Student: The target is a bacterial protein containing a GIY-YIG domain. Its sequence is: MPPSEHEPGPPRPWFLYVLRCAGGALYTGVSTDVARRYRQHQAGKGARYTRLHPPSAIALVIEYPDRSTALKAEYAFKQLSAAAKRDFLARHGDAAG

The binder is a nanobody with this starting sequence: QVQLQESGGGLVQPGSSLRLSCAASGFSFQISNMHWVRQAPGKGPEWVSIIRLSSRYKNYATSVKGRFSISRDNPSKTLYLQMNSLRPEDSAVYYCARVRLEFLPGNRDYDSVDYRGQGTQVTVSS

The predicted pose of the binder on its target:
């Protein structure tokens, strides 16, 4: 059997994150640096949605080994009903501010 | 590389207090959920407490609720456990732990500990 290939450089983890936004809205995204991305959203520089519904807290962060897995998780989370998202956050999310 | 280093344990009498510390490095501490876990000789690990990323959510095992308090200082990347009214049954090695939440396609989800430190010994004896 040939030897295993070594990947150059360390892979960066990707994170699924969920923000609590104005009006009870939730924003779901992925990033390699959630703290920096959250600051961008707070400054109105993150996305159109969070400019219209400013964020107040990071409710949830989940680490994945790569971008592909994080994107699959993002899609799956976005497919949840509003009630299912609230239930998930009640079990696993940080409390509202 | 993820590192967790516990300290602050010792030998104390019942009714005493101790404050445990856990120094963290090698990961984004401020967005990580953290646990305290303890293990007494001859027993399996026992969950003690959780604190989530902004410190707004905290919870405790029923055996320690009202006596122990978890806290964190995100700038110094330090997790704490204040233990009051210590009892002999609190004797154990105490570990801080980083917790990973699993969310998989199909909406399955669970928490699991993915890193823990070497532990600090707490011994409460009369």
């Amino acid at each position: 059997m040939p030897p295993s290939e070594h990947e150059p450089g360390p892979p960066r983890p990707w994170f699924l994150y969920v923000l609590r936004c104005a009006g009870g809205a939730l924003y779901t995204g992925v990033s390699t640096d959630v703290a920096r991305r959250y600051r961008q959203h707070q400054a109105g520089k993150g996305a159109r949605y969070t400019r219209l519904h400013p964020p107040s807290a990071i409710a949830l962060v989940i680490e994945y080994p790569d971008r592909s897995t994080a994107l699959k998780a993002e899609y799956a989370f976005k497919q949840l009903s509003a009630a299912a998202k609230r239930d998930f956050l009640a079990r696993h999310g940080d409390a509202a501010g | 590389q993820v590192q967790l280093q516990e300290s602050g344990g010792g030998l104390v009498q019942p009714g005493s207090s101790l404050r445990l510390s856990c120094a963290a490095s090698g990961f984004s501490f401020q967005i990580s959920n953290m646990h305290w876990v303890r293990q007494a000789p001859g027993k399996g690990p026992e969950w003690v407490s959780i604190i989530r990323l902004s410190s707004r959510y905290k919870n405790y095992a029923t055996s320690v609720k009202g006596r122990f308090s978890i806290s964190r200082d995100n700038p110094s990347k330090t997790l704490y456990l204040q233990m009051n009214s210590l009892r002999p049954e609190d004797s154990a090695v105490y570990y801080c732990a980083r917790v990973r939440l699993e969310f998989l396609p199909g909406n399955r989800d669970y928490d699991s500990v993915d890193y823990r430190g070497q532990g600090t010994q707490v011994t409460v004896s009369s």

Where does it sit?

Tutor: On a patch of strands and helices, together with the target's C-terminal tail. All structures and binding outcomes here are predictions from modelled interfaces, not measurements. Numbering runs sequentially along each chain, without an antibody scheme, and substitutions are always in the binder.

Student: Is the Arg52Lys design worse at binding than the start?

Tutor: Yes, it is predicted to be worse. Arg52, in CDR2, hydrogen-bonds to the backbone of target Arg91 and Gly93. Lysine keeps the charge, but the complex cannot be modelled reliably, suggesting that arginine's branched, hydrogen-bonding tip matters. The start stays.

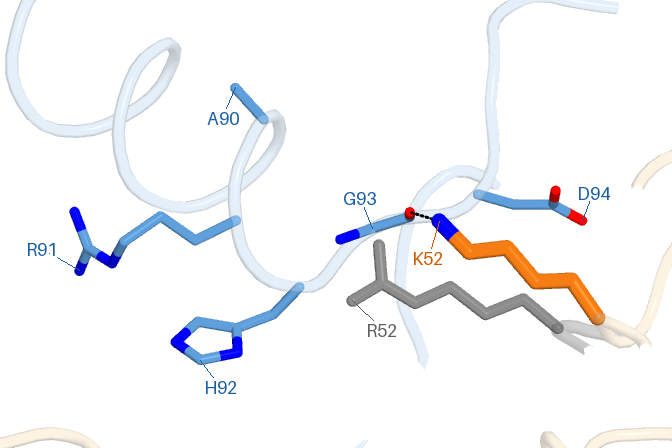
Arg52Lys, with the old side chain gray, the new one orange and target residues Ala90 to Asp94 blue. Here and below, any dashes link polar atoms that lie close in one sampled model; the description keeps to bonds found in a majority of the models.

Student: Weaker or stronger: the binder with Ser54Tyr and Asn107Leu?

Tutor: Weaker in the prediction, so neither is kept. Ser54 in CDR2 hydrogen-bonds to target Asp94 through both backbone and side chain, while Asn107 in CDR3 has no steady contact. The new arrangement is uncertain; tyrosine may crowd Asp94, though either substitution could be responsible.

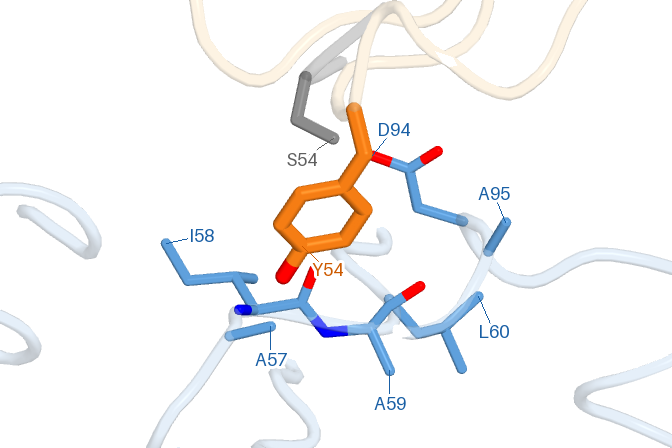
Ser54Tyr beside target Ala57 to Leu60, Asp94 and Ala95.

Student: How do Ile31Leu and Ser32Tyr alter recognition of the target?

Tutor: Predicted recognition improves, making this the best design so far. In CDR1, Leu31 rests against target Val34 and Val61, as isoleucine does. Tyr32 hydrogen-bonds to target Glu63, where serine makes no lasting contact, while binder Tyr57 loses a backbone bond to target Asp94. Tyrosine's reach plausibly helps, but its effect is not isolated.

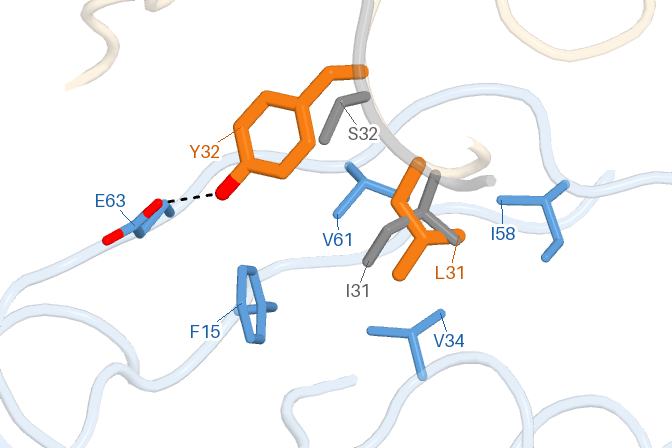
Ile31Leu and Ser32Tyr with target Val34, Val61 and Glu63.

Student: Compared with that design, does adding Arg52Gln and Leu104His improve binding?

Tutor: No, predicted binding declines sharply, with no dependable placement. Leu104 in CDR3 has no regular partner, whereas Arg52 lies along target His92 to Asp94. Shorter, neutral glutamine probably cannot reproduce its backbone bonds, although histidine may also hurt.

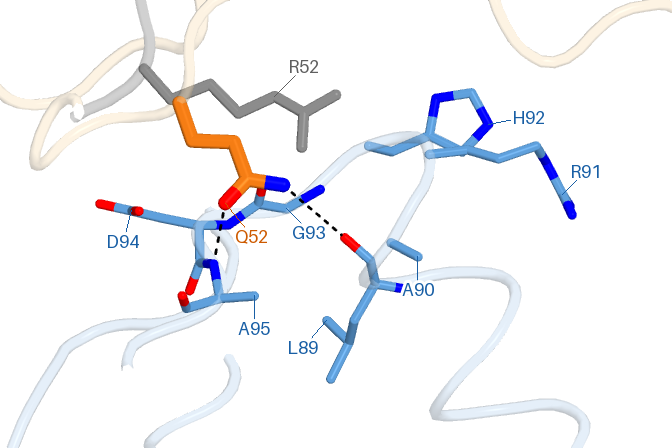
Arg52Gln against target Leu89 to Ala95.

Student: Is Asp109Val positive, negative or null for affinity?

Tutor: Strongly negative, by prediction. Asp109 in CDR3 forms a salt bridge with target Arg91, hydrogen-bonds to His92 and touches Phe88. Valine's side chain can make neither polar interaction, which likely explains why no convincing complex emerges.

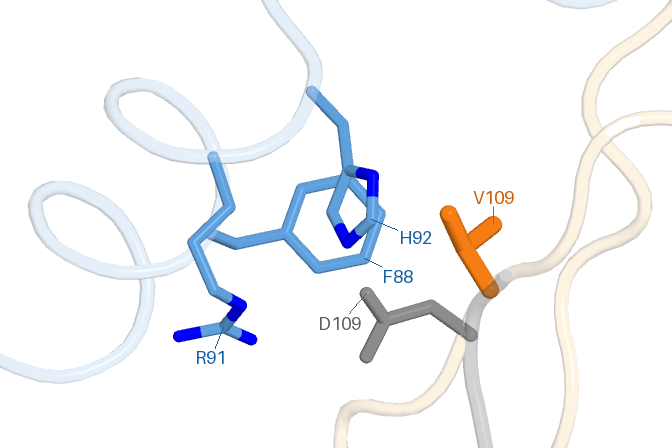
Asp109Val with target Phe88, Arg91 and His92.

Student: Is the design with Tyr32Asn and Ser54Thr worse than the best design so far?

Tutor: Yes, it is computed to be far worse, and its geometry is unresolved. Asparagine may fall short of target Glu63, and threonine's extra methyl may disturb the bonds to target Asp94. Tyr32 and Ser54 stay.

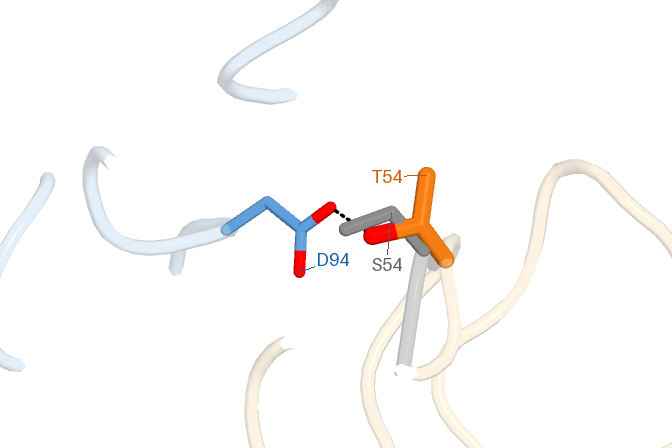
Ser54Thr beside target Asp94.

Student: Weaker or stronger with Ser55Asp?

Tutor: Stronger in the model, so it carries forward. Neither residue at this CDR2 position makes a steady target contact. Elsewhere, binder Phe103 gains contact with target Ile62 and loses Leu80. The contacts do not really explain the gain.

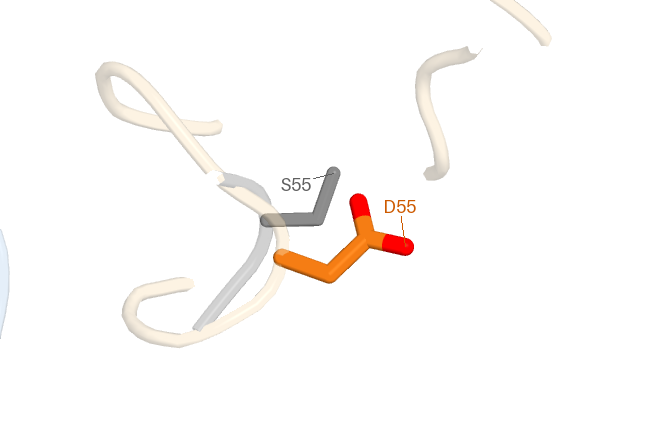
Ser55Asp, with no target residue close enough to draw.

Student: What do Arg100Pro and Asn107Asp do to recognition?

Tutor: Predicted recognition worsens greatly, leaving no trustworthy structure. Arg100 in CDR3 hydrogen-bonds to the backbone of target Glu63, while Asn107 has no stable partner. Proline cannot donate that bond and may bend the loop, but the added negative charge could contribute too.

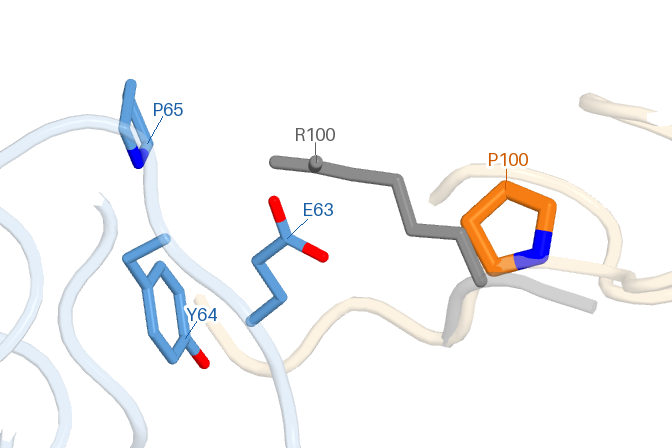
Arg100Pro near target Glu63, Tyr64 and Pro65.

Student: Do Leu53Arg and Asp109Tyr improve on the best design so far?

Tutor: No, modelled binding falls steeply, and the binder's position is unclear. Leu53 in CDR2 lies against target Ile58 and Asp94, so arginine would bring charge to a partly nonpolar spot. Tyrosine gives up the salt bridge to target Arg91, a loss that Asp109Val suggests is costly.

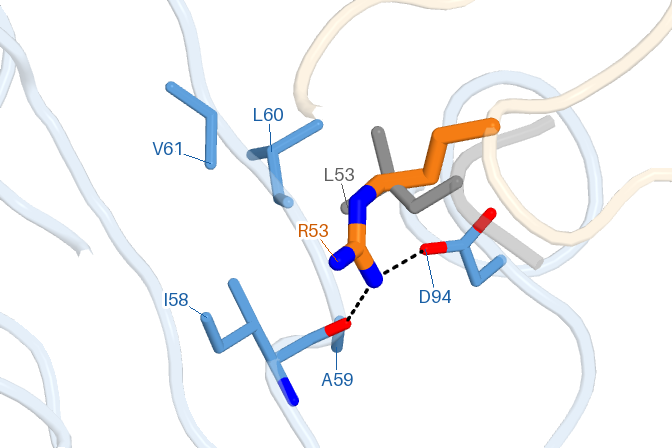
Leu53Arg with target Ile58 to Val61 and Asp94.

Student: How would you rate Tyr32His with Leu53Phe for affinity?

Tutor: Very negative, the prediction says, with no reliable fit. Histidine may miss the bond to target Glu63, and phenylalanine, though hydrophobic like leucine, may be too bulky beside target Ile58. Their effects cannot be separated.

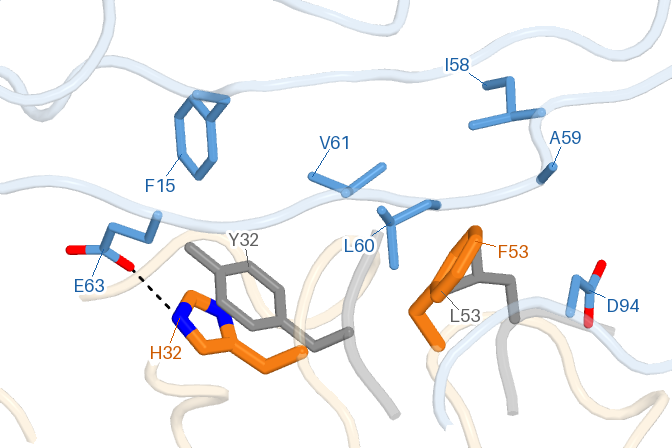
Leu53Phe and Tyr32His with target Ile58, Glu63 and Asp94.

Student: Is the design with Tyr57Trp and Phe103Ile worse at binding?

Tutor: Yes, it is predicted to be much worse. Tyr57 in CDR2 only grazes target Asp94 and Ala95. Phe103 in CDR3 nestles among target Ile62, Ala73, Ala76, Phe77 and Phe88, its backbone bonded to Tyr64. Isoleucine may fill that hydrophobic pocket poorly, though the new contacts are uncertain and tryptophan could share the blame.

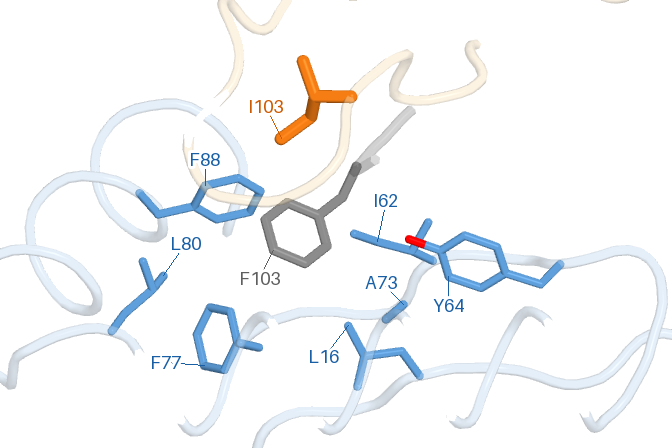
Phe103Ile among target Ile62, Ala73, Phe77 and Phe88.

Student: Weaker or stronger: Arg56Phe with Phe103Ala?

Tutor: Far weaker, as computed, with no settled orientation. Arg56 in CDR2 lies against Ala95 and Gly97 of the target's tail, where a rigid ring may fit badly. Alanine at binder position 103 would leave the pocket largely empty.

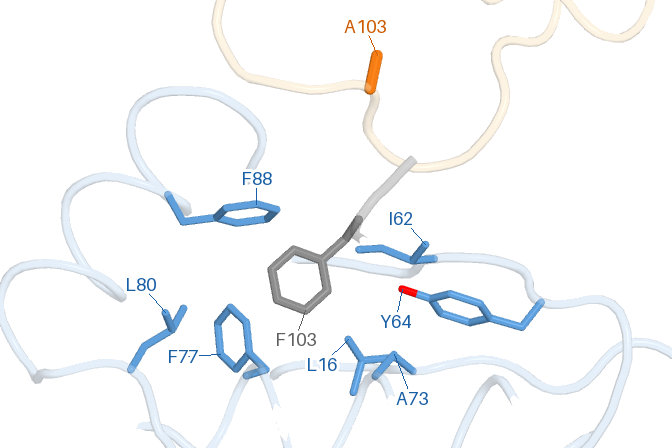
Phe103Ala among target Ile62, Tyr64, Phe77 and Phe88.

Student: How do Ser28Thr and Asp111Glu affect recognition?

Tutor: Modelled recognition improves, and both carry forward. Position 28 in CDR1 has no steady contact either way. In CDR3, Asp111 merely brushes target His92, whereas the longer glutamate presses against it and hydrogen-bonds to it. Binder Asn33 also gains a bond to that histidine's backbone, Phe103 regains target Leu80, and Arg52 loses packing against target Gly93. Closer engagement of His92 may explain the gain.

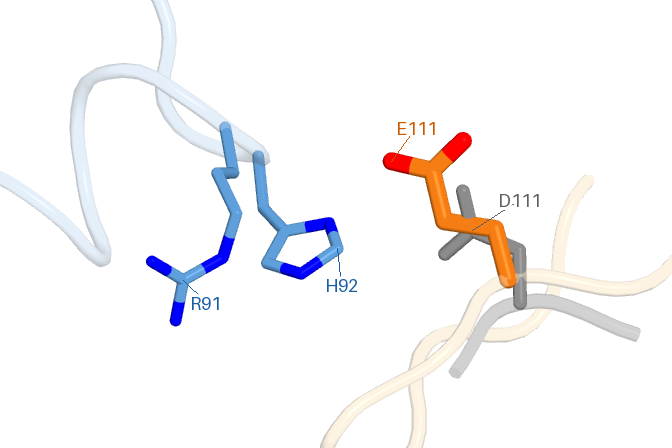
Asp111Glu beside target Arg91 and His92.

Student: Against the best design so far, do Leu31Tyr and Glu111Asp improve binding?

Tutor: Yes, predicted binding improves, and both are kept. Tyr31 retains the contacts with target Val34 and Val61, adds Phe15, and hydrogen-bonds to the backbone of Val34 and Ala35. Asp111 still touches target His92, without the hydrogen bond. Binder Arg52, Leu53 and Arg56 gain packing against target Gly93, Leu60 and Asp94 respectively. Binder Arg98 loses its salt bridge to target Glu63, and Leu101 its contact with target Phe88. Tyrosine's ring and hydroxyl plausibly outweigh the losses, though it is not tested alone.

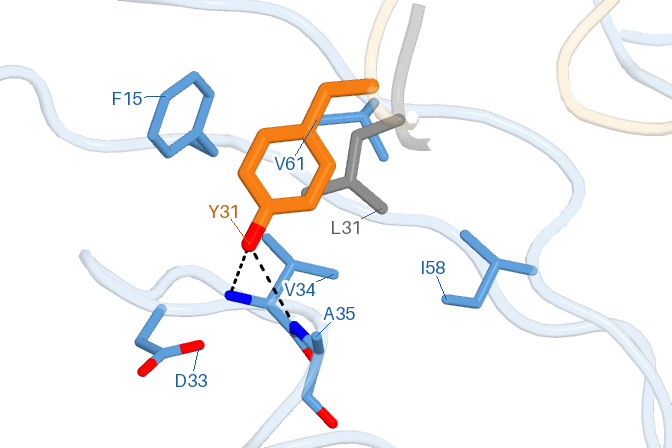
Leu31Tyr with target Phe15, Val34, Ala35 and Val61.

Student: Positive, negative or null for affinity: Arg56Ser with Asp111Gly?

Tutor: Heavily negative, by prediction. Arg56 now makes a salt bridge with target Asp94 and bonds to the backbone of Ala95; serine offers only a hydrogen bond to Asp94. Gly111 scarcely reaches target His92. Binder Pro105 gains contact with target Ala76, but binder Tyr57, Leu101 and Phe103 lose interactions, suggesting a wider loosening.

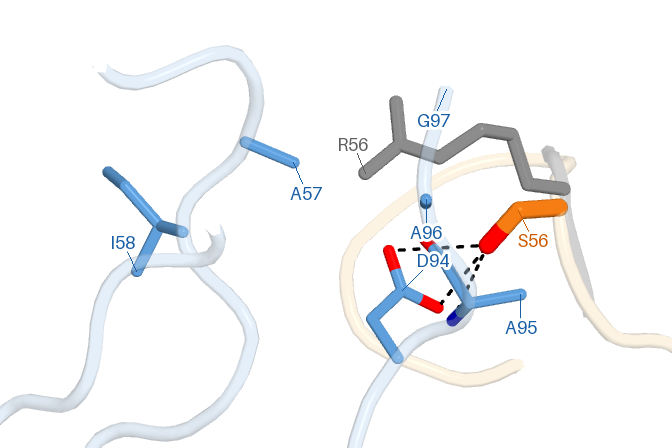
Arg56Ser beside target Asp94 to Gly97.

Student: Is the design with Phe103Arg and Asp111Ser worse than the best design so far?

Tutor: Yes, far worse in the prediction, which yields no credible complex. Arginine would put a charge into the hydrophobic pocket, probably at a high cost, and serine may weaken the contact with target His92.

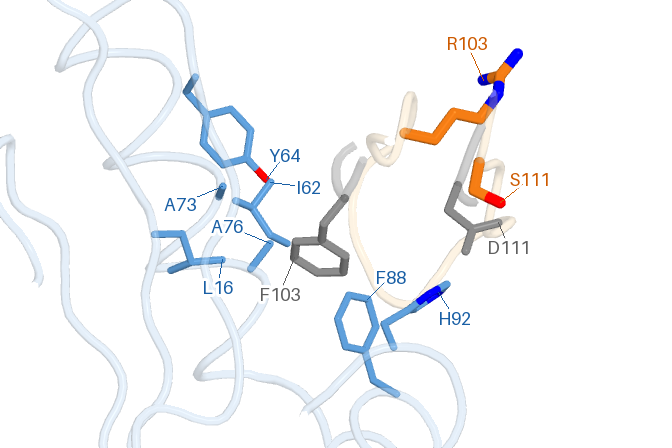
Phe103Arg and Asp111Ser with target Ala73, Ala76, Phe88 and His92.

Student: Weaker or stronger with Tyr31Ala and Arg52Ser?

Tutor: Much weaker, as modelled, and the binder cannot be placed with confidence. Alanine lacks the ring and hydroxyl that engage target Val34, and serine is probably too short to bond to the backbone of target Ala90, Arg91 and Gly93. Neither is kept.

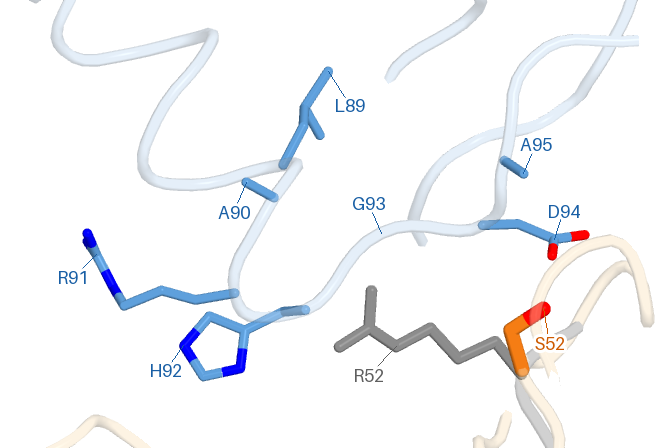
Arg52Ser against target Leu89 to Ala95.

Student: Which design is best overall?

Tutor: The one carrying Ser28Thr, Ile31Tyr, Ser32Tyr and Ser55Asp, predicted to bind far better than the start, with a confidently modelled interface. Its sequence is: QVQLQESGGGLVQPGSSLRLSCAASGFTFQYYNMHWVRQAPGKGPEWVSIIRLSDRYKNYATSVKGRFSISRDNPSKTLYLQMNSLRPEDSAVYYCARVRLEFLPGNRDYDSVDYRGQGTQVTVSS

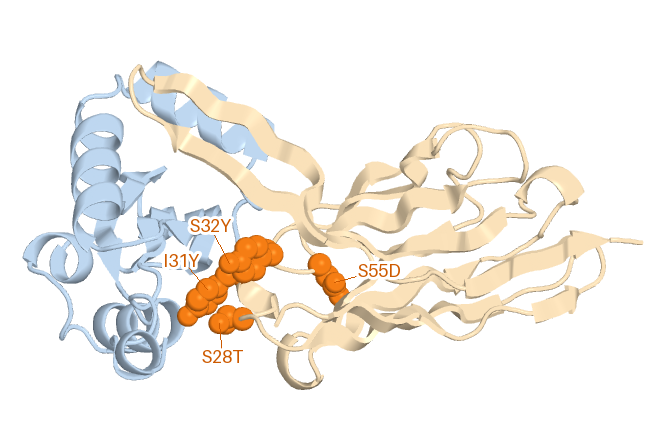
The whole final complex, with the target pale blue, the binder pale orange and side chains that differ from the start as orange spheres.

Student: What does this target want from a binder?

Tutor: The predictions favor hydrophobic packing framed by well-placed polar groups. In CDR3, that means Phe103 in the pocket around target Phe77 and Phe88, Asp109 pairing with target Arg91, and an acidic residue at 111 beside target His92. In CDR1, tyrosines at 31 and 32 reach the target's Val34 patch and Glu63. In CDR2, Arg52 bonds to the target's backbone, Leu53 covers target Ile58, and small Ser54 and positive Arg56 hold target Asp94. Binder Asp55 is favored without a clear contact.

The predictions argue against replacing Arg52, even with lysine, or removing the charge at 109. Less directly, because the evidence comes from paired substitutions, they also disfavor shrinking or charging 103, enlarging 53 or 54, shortening 31, 32 or 56, and placing proline at 100.